# Mutating a minibinder against a STAS domain-containing protein

The target is a STAS domain-containing protein.

Target sequence: MSQASLREGAAGELQLAGVLDYSSGPALREQGGRLIRASQAAELVVDCSAVERSSSVGISLLLAFIRDARKAGKVLSVRALPDDMREIAKVSSLLEILPLQE

Starting binder: MSEEESEEDRETTRRMLRFLSKMIKKSKKGKELSKKEIDALFMVLLYFEEKGNEKVVKAILPVL

In silico complex, binder last:
């Protein structure tokens, strides 16, 4: 089972990785807030290409990160949104308001 | 808490509540929810738990 992680590599590029579930969610939520506020970049991207498994927890985290960036006066977009998260957003009519970079 | 909600946050909330209403209606008609609809309800649950809206959280549980 891969450990979930979130880290900033290149300035403004946050990599989300691993299995996103209820056990890893809270720590990632807190870490994301810290990284977003501390980042030197005004435009942020969360790259999901290394996410192995996700669901409602994953999309919930992304929504929280988008909100955190907005509060910090920054713009956050999402790259490589996994299919399962995309389907959740689609079925709940959230997809068109998500800031996707594709 | 004491901070005002953004317009974008209100739009997200409105869409989630509209979706919840649709799922409540579907459930009352005796129709089964798809896996993705259930997953989306869990997303809504987590969103409103973070906002501290216990009333909405409690409205979701019977549908699940």
């Amino acid at each position: 089972m891969s450990q979930a992680s979130l880290r900033e590599g290149a300035a403004g590029e946050l990599q989300l990785a691993g299995v996103l579930d209820y056990s890893s969610g809270p720590a990632l939520r807190e870490q994301g807030g810290r990284l977003i506020r501390a980042s030197q970049a005004a435009e942020l991207v969360v790259d999901c290409s290394a996410v192995e498994r996700s669901s409602s927890v994953g999309i919930s985290l992304l929504l929280a990160f988008i909100r955190d960036a907005r509060k910090a006066g920054k713009v956050l977009s999402v790259r490589a949104l996994p299919d399962d998260m995309r389907e959740i957003a689609k079925v709940s009519s959230l997809l068109e308001i998500l800031p996707l970079q594709e | 808490m004491s901070e005002e909600e953004s317009e974008e946050d209100r739009e997200t909330t409105r869409r989630m509540l509209r979706f919840l209403s649709k799922m409540i209606k579907k459930s009352k008609k005796g129709k089964e929810l798809s896996k993705k609809e259930i997953d989306a309800l869990f997303m809504v649950l987590l969103y409103f738990e973070e906002k501290g809206n216990e009333k909405v959280v409690k409205a979701i549980l019977p549908v699940l």

All structures and binding effects here are computer predictions, and none has been measured.

## Round 1: D to Q at position 39

The parent sequence, meaning the best binder so far, is for now the starting design. What happens if its second helix takes D to Q at position 39?

Prediction: Computed binding goes down sharply. In the parent, D39 packs against the target's I88, whereas the mutant cannot be placed reliably on the target. Glutamine is longer and uncharged, but without a dependable structure we cannot say whether either difference is responsible. D39 stays.

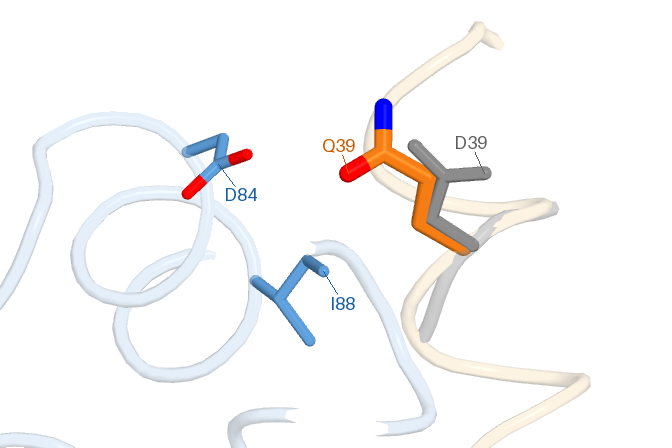
D to Q at position 39, overlaid on the parent's pose near target D84 and I88, with the old side chain gray, the new one orange and target residues blue. Throughout, dashed lines are the polar contacts of just the one model drawn; the discussion ignores those that don't recur across predictions.

## Round 2: S to A at position 21

Does S to A at position 21, in the binder's first helix, make a difference?

Prediction: Computed binding holds about level. Neither serine nor alanine makes a lasting contact with the target. Alanine generally suits a helix better, but no benefit shows here, and the parent sequence stands.

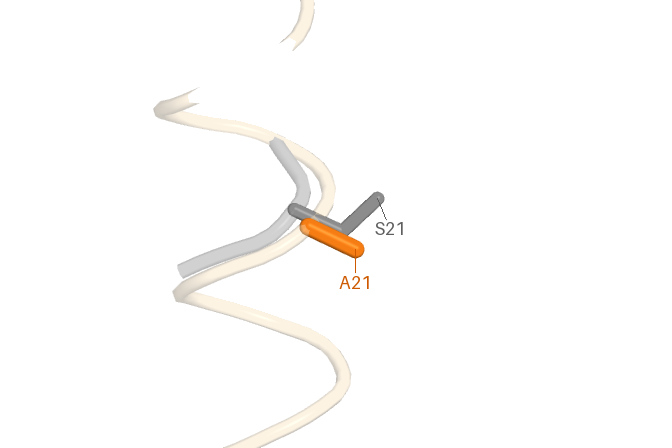
S to A at position 21, with no target residue near enough to draw.

## Round 3: M to W at position 43

How does the binder respond to M to W at position 43, in the second helix?

Prediction: Computed binding goes down steeply. M43 lies against a hydrophobic patch formed by the target's I59, L63, I88 and L94, and with tryptophan no trustworthy complex emerges. Methionine can bend to fit among such side chains, while a rigid double ring probably cannot. The mutation is dropped.

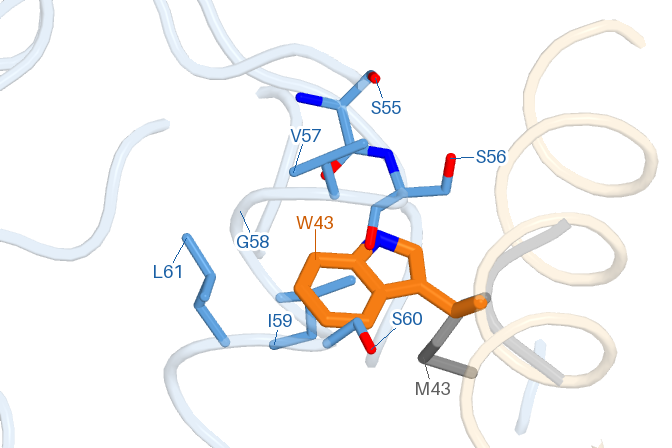
M to W at position 43, overlaid on the parent's pose beside target residues S55 through L61.

## Round 4: M to Y at position 43

What about M to Y at position 43?

Prediction: Here too, computed binding goes down a long way. Methionine's fit against the hydrophobic patch gives way to an uncertain binding arrangement. Tyrosine is smaller than tryptophan but still stiff, and it brings a polar hydroxyl. Together, these rounds suggest that the site has little room for an aromatic ring, so M43 remains.

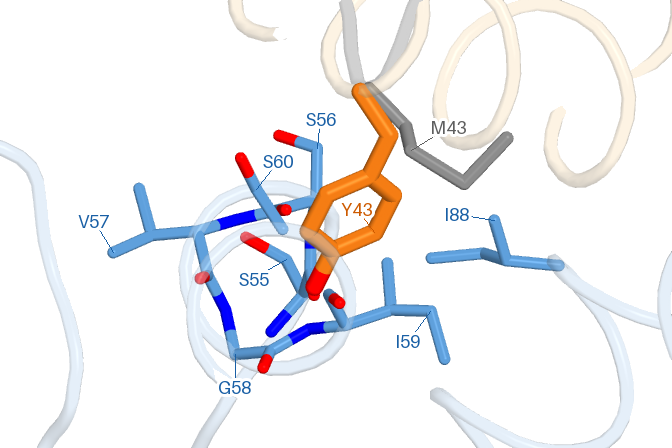
M to Y at position 43, overlaid on the parent's pose beside target S55 through S60 and I88.

## Round 5: R to N at position 15

In the first helix, what follows from R to N at position 15?

Prediction: The result is a large drop in computed binding. R15 forms a salt bridge with the target's E96, hydrogen-bonds to the backbone of S93, and packs along L94, E96 and I97. The asparagine mutant has no convincing position on the target. A short, neutral side chain presumably cannot replace arginine's combination of reach and charge, and R15 is kept.

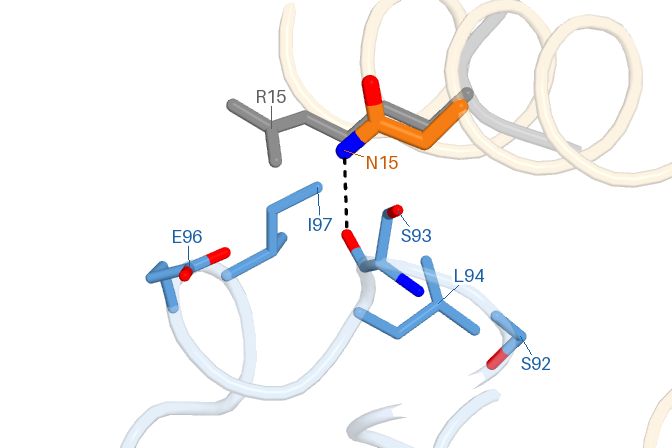
R to N at position 15, with target S92, S93, L94, E96 and I97.

## Round 6: F to L at position 19

One helical turn further along, what does F to L at position 19 do?

Prediction: Computed binding goes down heavily. The ring of F19 rests on the target's V91 and S92, but with leucine the complex is too uncertain to read. Both residues are hydrophobic, so the size and flat face of phenylalanine may be what matters. The parent keeps F19.

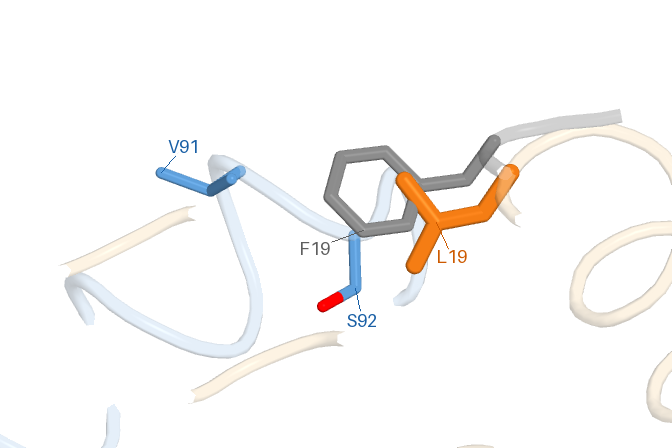
F to L at position 19, with target V91 and S92.

## Round 7: E to V at position 8

Near the start of the first helix, how does E to V at position 8 fare?

Prediction: Computed binding goes down, though less drastically than in the previous round. E8 packs against the target's R70 and forms a salt bridge with it, while valine finds no regular partner. The binder's M43 also loses contact with target L63. Valine appears to give up an interaction without reaching far enough to make another, so it is not adopted.

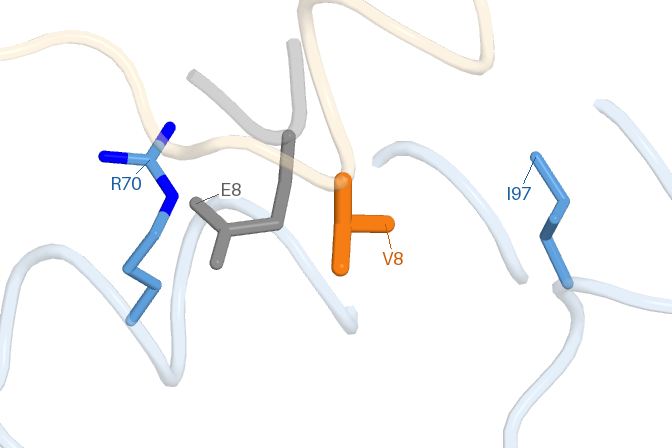
E to V at position 8, with target R70 and I97.

## Round 8: R to P at position 15

What is the effect of R to P at position 15, within the first helix?

Prediction: Computed binding goes down by a wide margin, and no reliable complex is found. Like asparagine, proline cannot supply arginine's salt bridge to target E96 or its side-chain hydrogen bond to S93. It also lacks the backbone NH that a helix uses and may distort the fold. R15 stays in place.

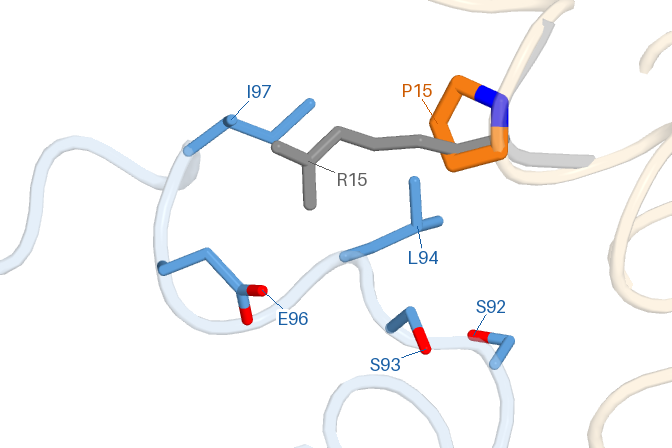
R to P at position 15, overlaid on the parent's pose near target S92, S93, L94, E96 and I97.

## Round 9: T to I at position 12

Still in the first helix, what comes of T to I at position 12?

Prediction: Computed binding goes up. Threonine only grazes the target's L94 and I97, whereas isoleucine packs properly against I97. Replacing a hydroxyl with a larger hydrocarbon group probably suits these nonpolar neighbours. The gain comes even though binder E8 stops packing on target R70 and binder R15 stops packing on target E96. The I12 variant becomes the parent sequence.

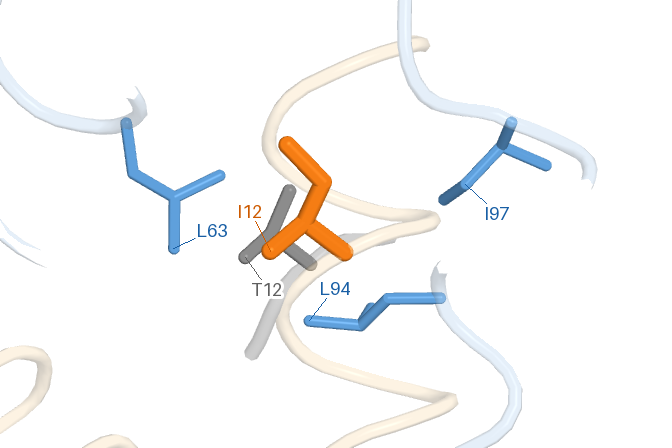
T to I at position 12, with target L63, L94 and I97.

## Round 10: E to Y at position 8

With I12 in place, which way does E to Y at position 8 move the prediction?

Prediction: Up goes computed binding. In this parent, E8 only brushes the target's R70. Tyrosine packs against target I66 and I97 and hydrogen-bonds to the backbone of I97. Its ring seems to reach a hydrophobic surface that valine missed, although valine was tried in a different parent, and its hydroxyl offers a polar anchor. Y8 joins I12 in the parent sequence.

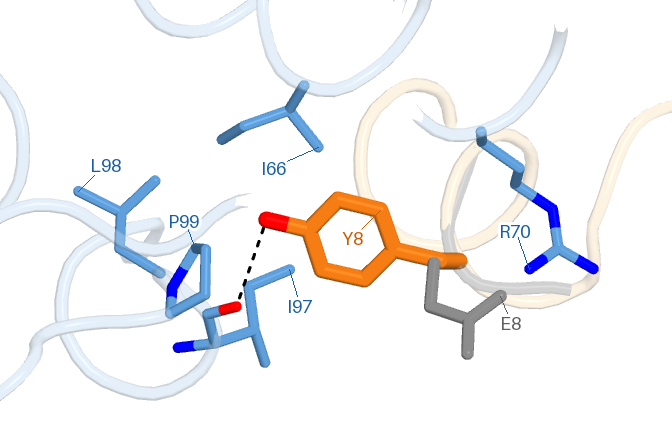
E to Y at position 8, with target I66, R70, I97, L98 and P99.

## Round 11: D to Q at position 39

Now that the parent carries Y8 and I12, what does D to Q at position 39 do?

Prediction: Computed binding is essentially unchanged. Glutamine keeps aspartate's packing on the target's I88 and adds a backbone hydrogen bond with target S56, to no evident advantage. This mutation was very costly in round 1, so its effect depends on the surrounding sequence. Perhaps the new first-helix contacts make the complex more tolerant. D39 is retained.

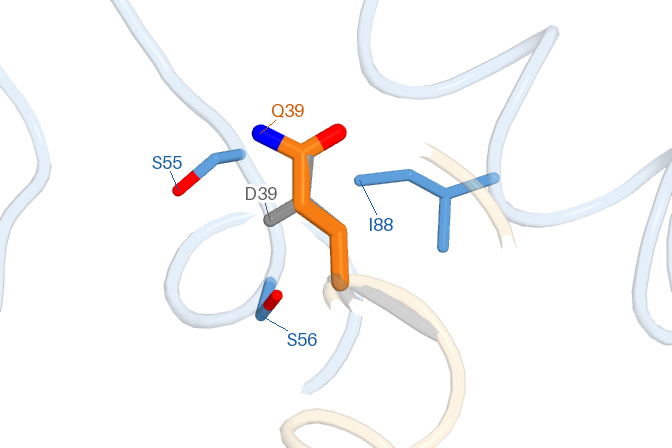
D to Q at position 39, with target S55, S56 and I88.

## Round 12: E to D at position 4

In the loop before the binder's first helix, does E to D at position 4 matter?

Prediction: Computed binding hardly moves. E4 makes only glancing contact with the target's R70, and the shorter aspartate has no persistent partner. The charge is preserved and there was probably little to lose. The parent sequence is unchanged.

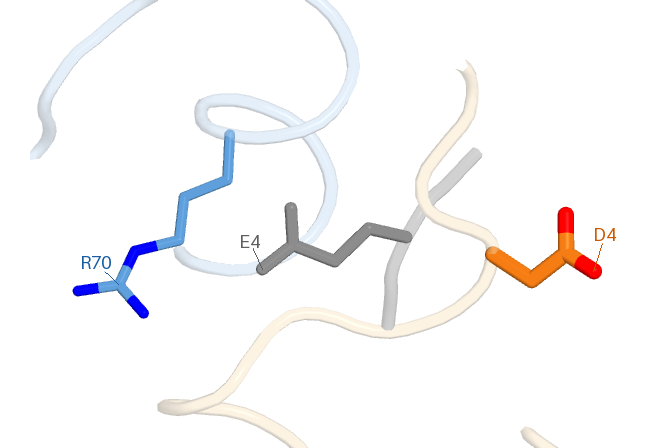
E to D at position 4, with target R70.

## Round 13: K to V at position 36

Early in the second helix, what is the result of K to V at position 36?

Prediction: With valine, computed binding goes up. Lysine packs only against the target's E87, while valine keeps that contact and extends it to I88 and V91. A compact hydrophobic group seems to suit this surface better than a long charged one, even with acidic E87 nearby. The binder's M16 loses its packing on target L94, yet the balance is favorable. V36 is carried forward with Y8 and I12.

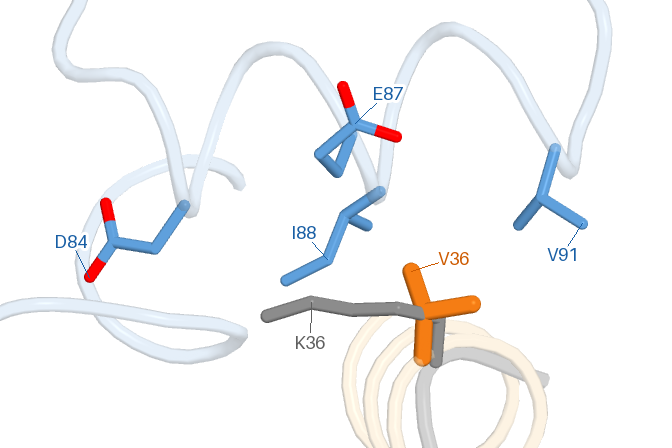
K to V at position 36, with target D84, E87, I88 and V91.

## Round 14: D to Q at position 39

With V36 one turn away, how does D to Q at position 39 turn out?

Prediction: There is no appreciable change in computed binding. Both side chains pack against the target's I88, and the hydrogen bond with S56 from round 11 is absent. This parent appears to accept either residue, and it keeps D39.

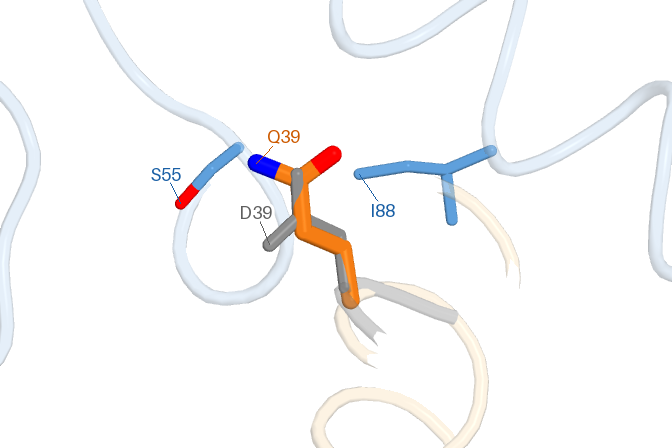
D to Q at position 39, with target S55 and I88.

## Round 15: E to Q at position 37

What happens when the second helix loses a negative charge through E to Q at position 37?

Prediction: Computed binding stays about where it was. Glutamate and glutamine alike only skim the target's V91, so the charge probably matters little here. Binder M16 regains its contact with target L94 without a detectable benefit. The mutation is not kept.

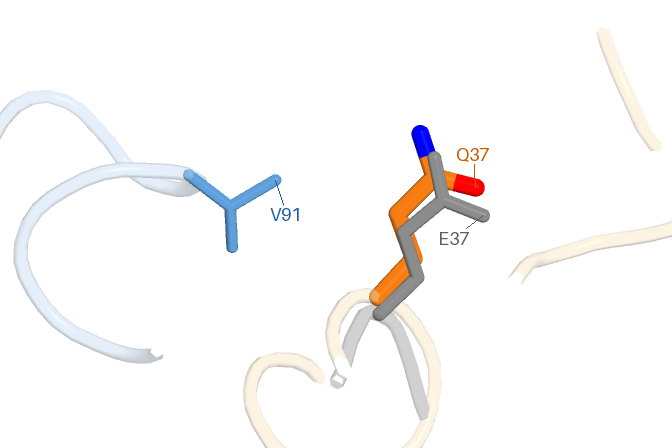
E to Q at position 37, with target V91.

## Round 16: F to M at position 42

In the middle of the second helix, how does F to M at position 42 compare with the parent?

Prediction: The two are roughly equal in computed binding. Each side chain lies at the fringe of the target's Y22 and S56, which may explain why this ring is dispensable while that of F19 was not. Elsewhere, binder M16 gains packing on target L94, and binder D9 loses a salt bridge with target R70. F42 stays.

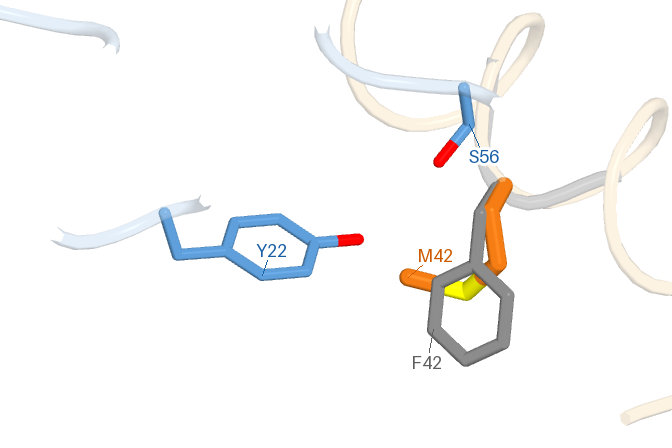
F to M at position 42, with target Y22 and S56.

## The resulting design

The best design is the parent sequence from round 13, which combines T to I at position 12, E to Y at position 8 and K to V at position 36. Its computed binding is far above that of the starting design, and its interface is modelled with confidence.

Final binder: MSEEESEYDREITRRMLRFLSKMIKKSKKGKELSKVEIDALFMVLLYFEEKGNEKVVKAILPVL

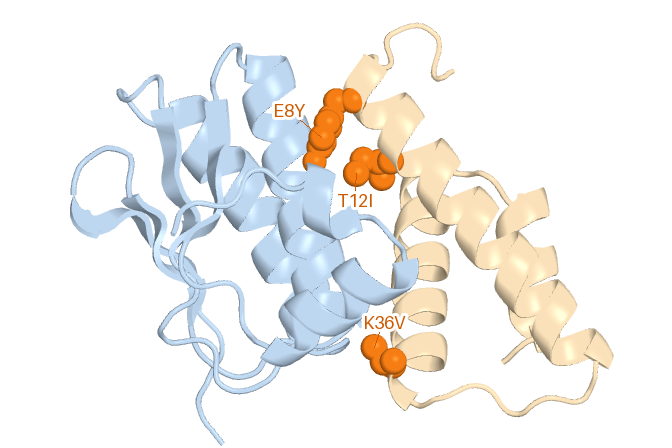
The whole final complex, with the target pale blue, the binder pale orange and side chains that differ from the start shown as orange spheres.

## What this target wants from a binder

The predictions favor two helices that cover the target's hydrophobic surface with well-fitted side chains. On the first helix, that means an aromatic residue able to hydrogen-bond at position 8, against target I66 and I97, and an aliphatic one at 12, against L94 and I97. Position 15 favors arginine, which reaches target E96 and the S93 backbone, and position 19 favors phenylalanine, over V91 and S92.

On the second helix, the predictions favor a compact hydrophobic residue at 36, against target E87, I88 and V91, and flexible methionine at 43, among S56, I59, I88 and L94. Position 39 also touches I88, and aspartate is the safer choice because glutamine was tolerated only in later parents.

Other contacts in the final model were never tested by mutation. Binder L46 packs on target Y22, V57 and S60, binder E50 forms salt bridges with R29 and R67, and binder S6 and D9 make polar contacts with R70.

The predictions argue against tryptophan or tyrosine at 43, asparagine or proline at 15, leucine at 19 and valine at 8. Modest changes at the peripheral positions 4, 21, 37 and 42 made little difference. Every predicted gain came from replacing a polar or charged residue with one that packs against nearby hydrophobic side chains on the target.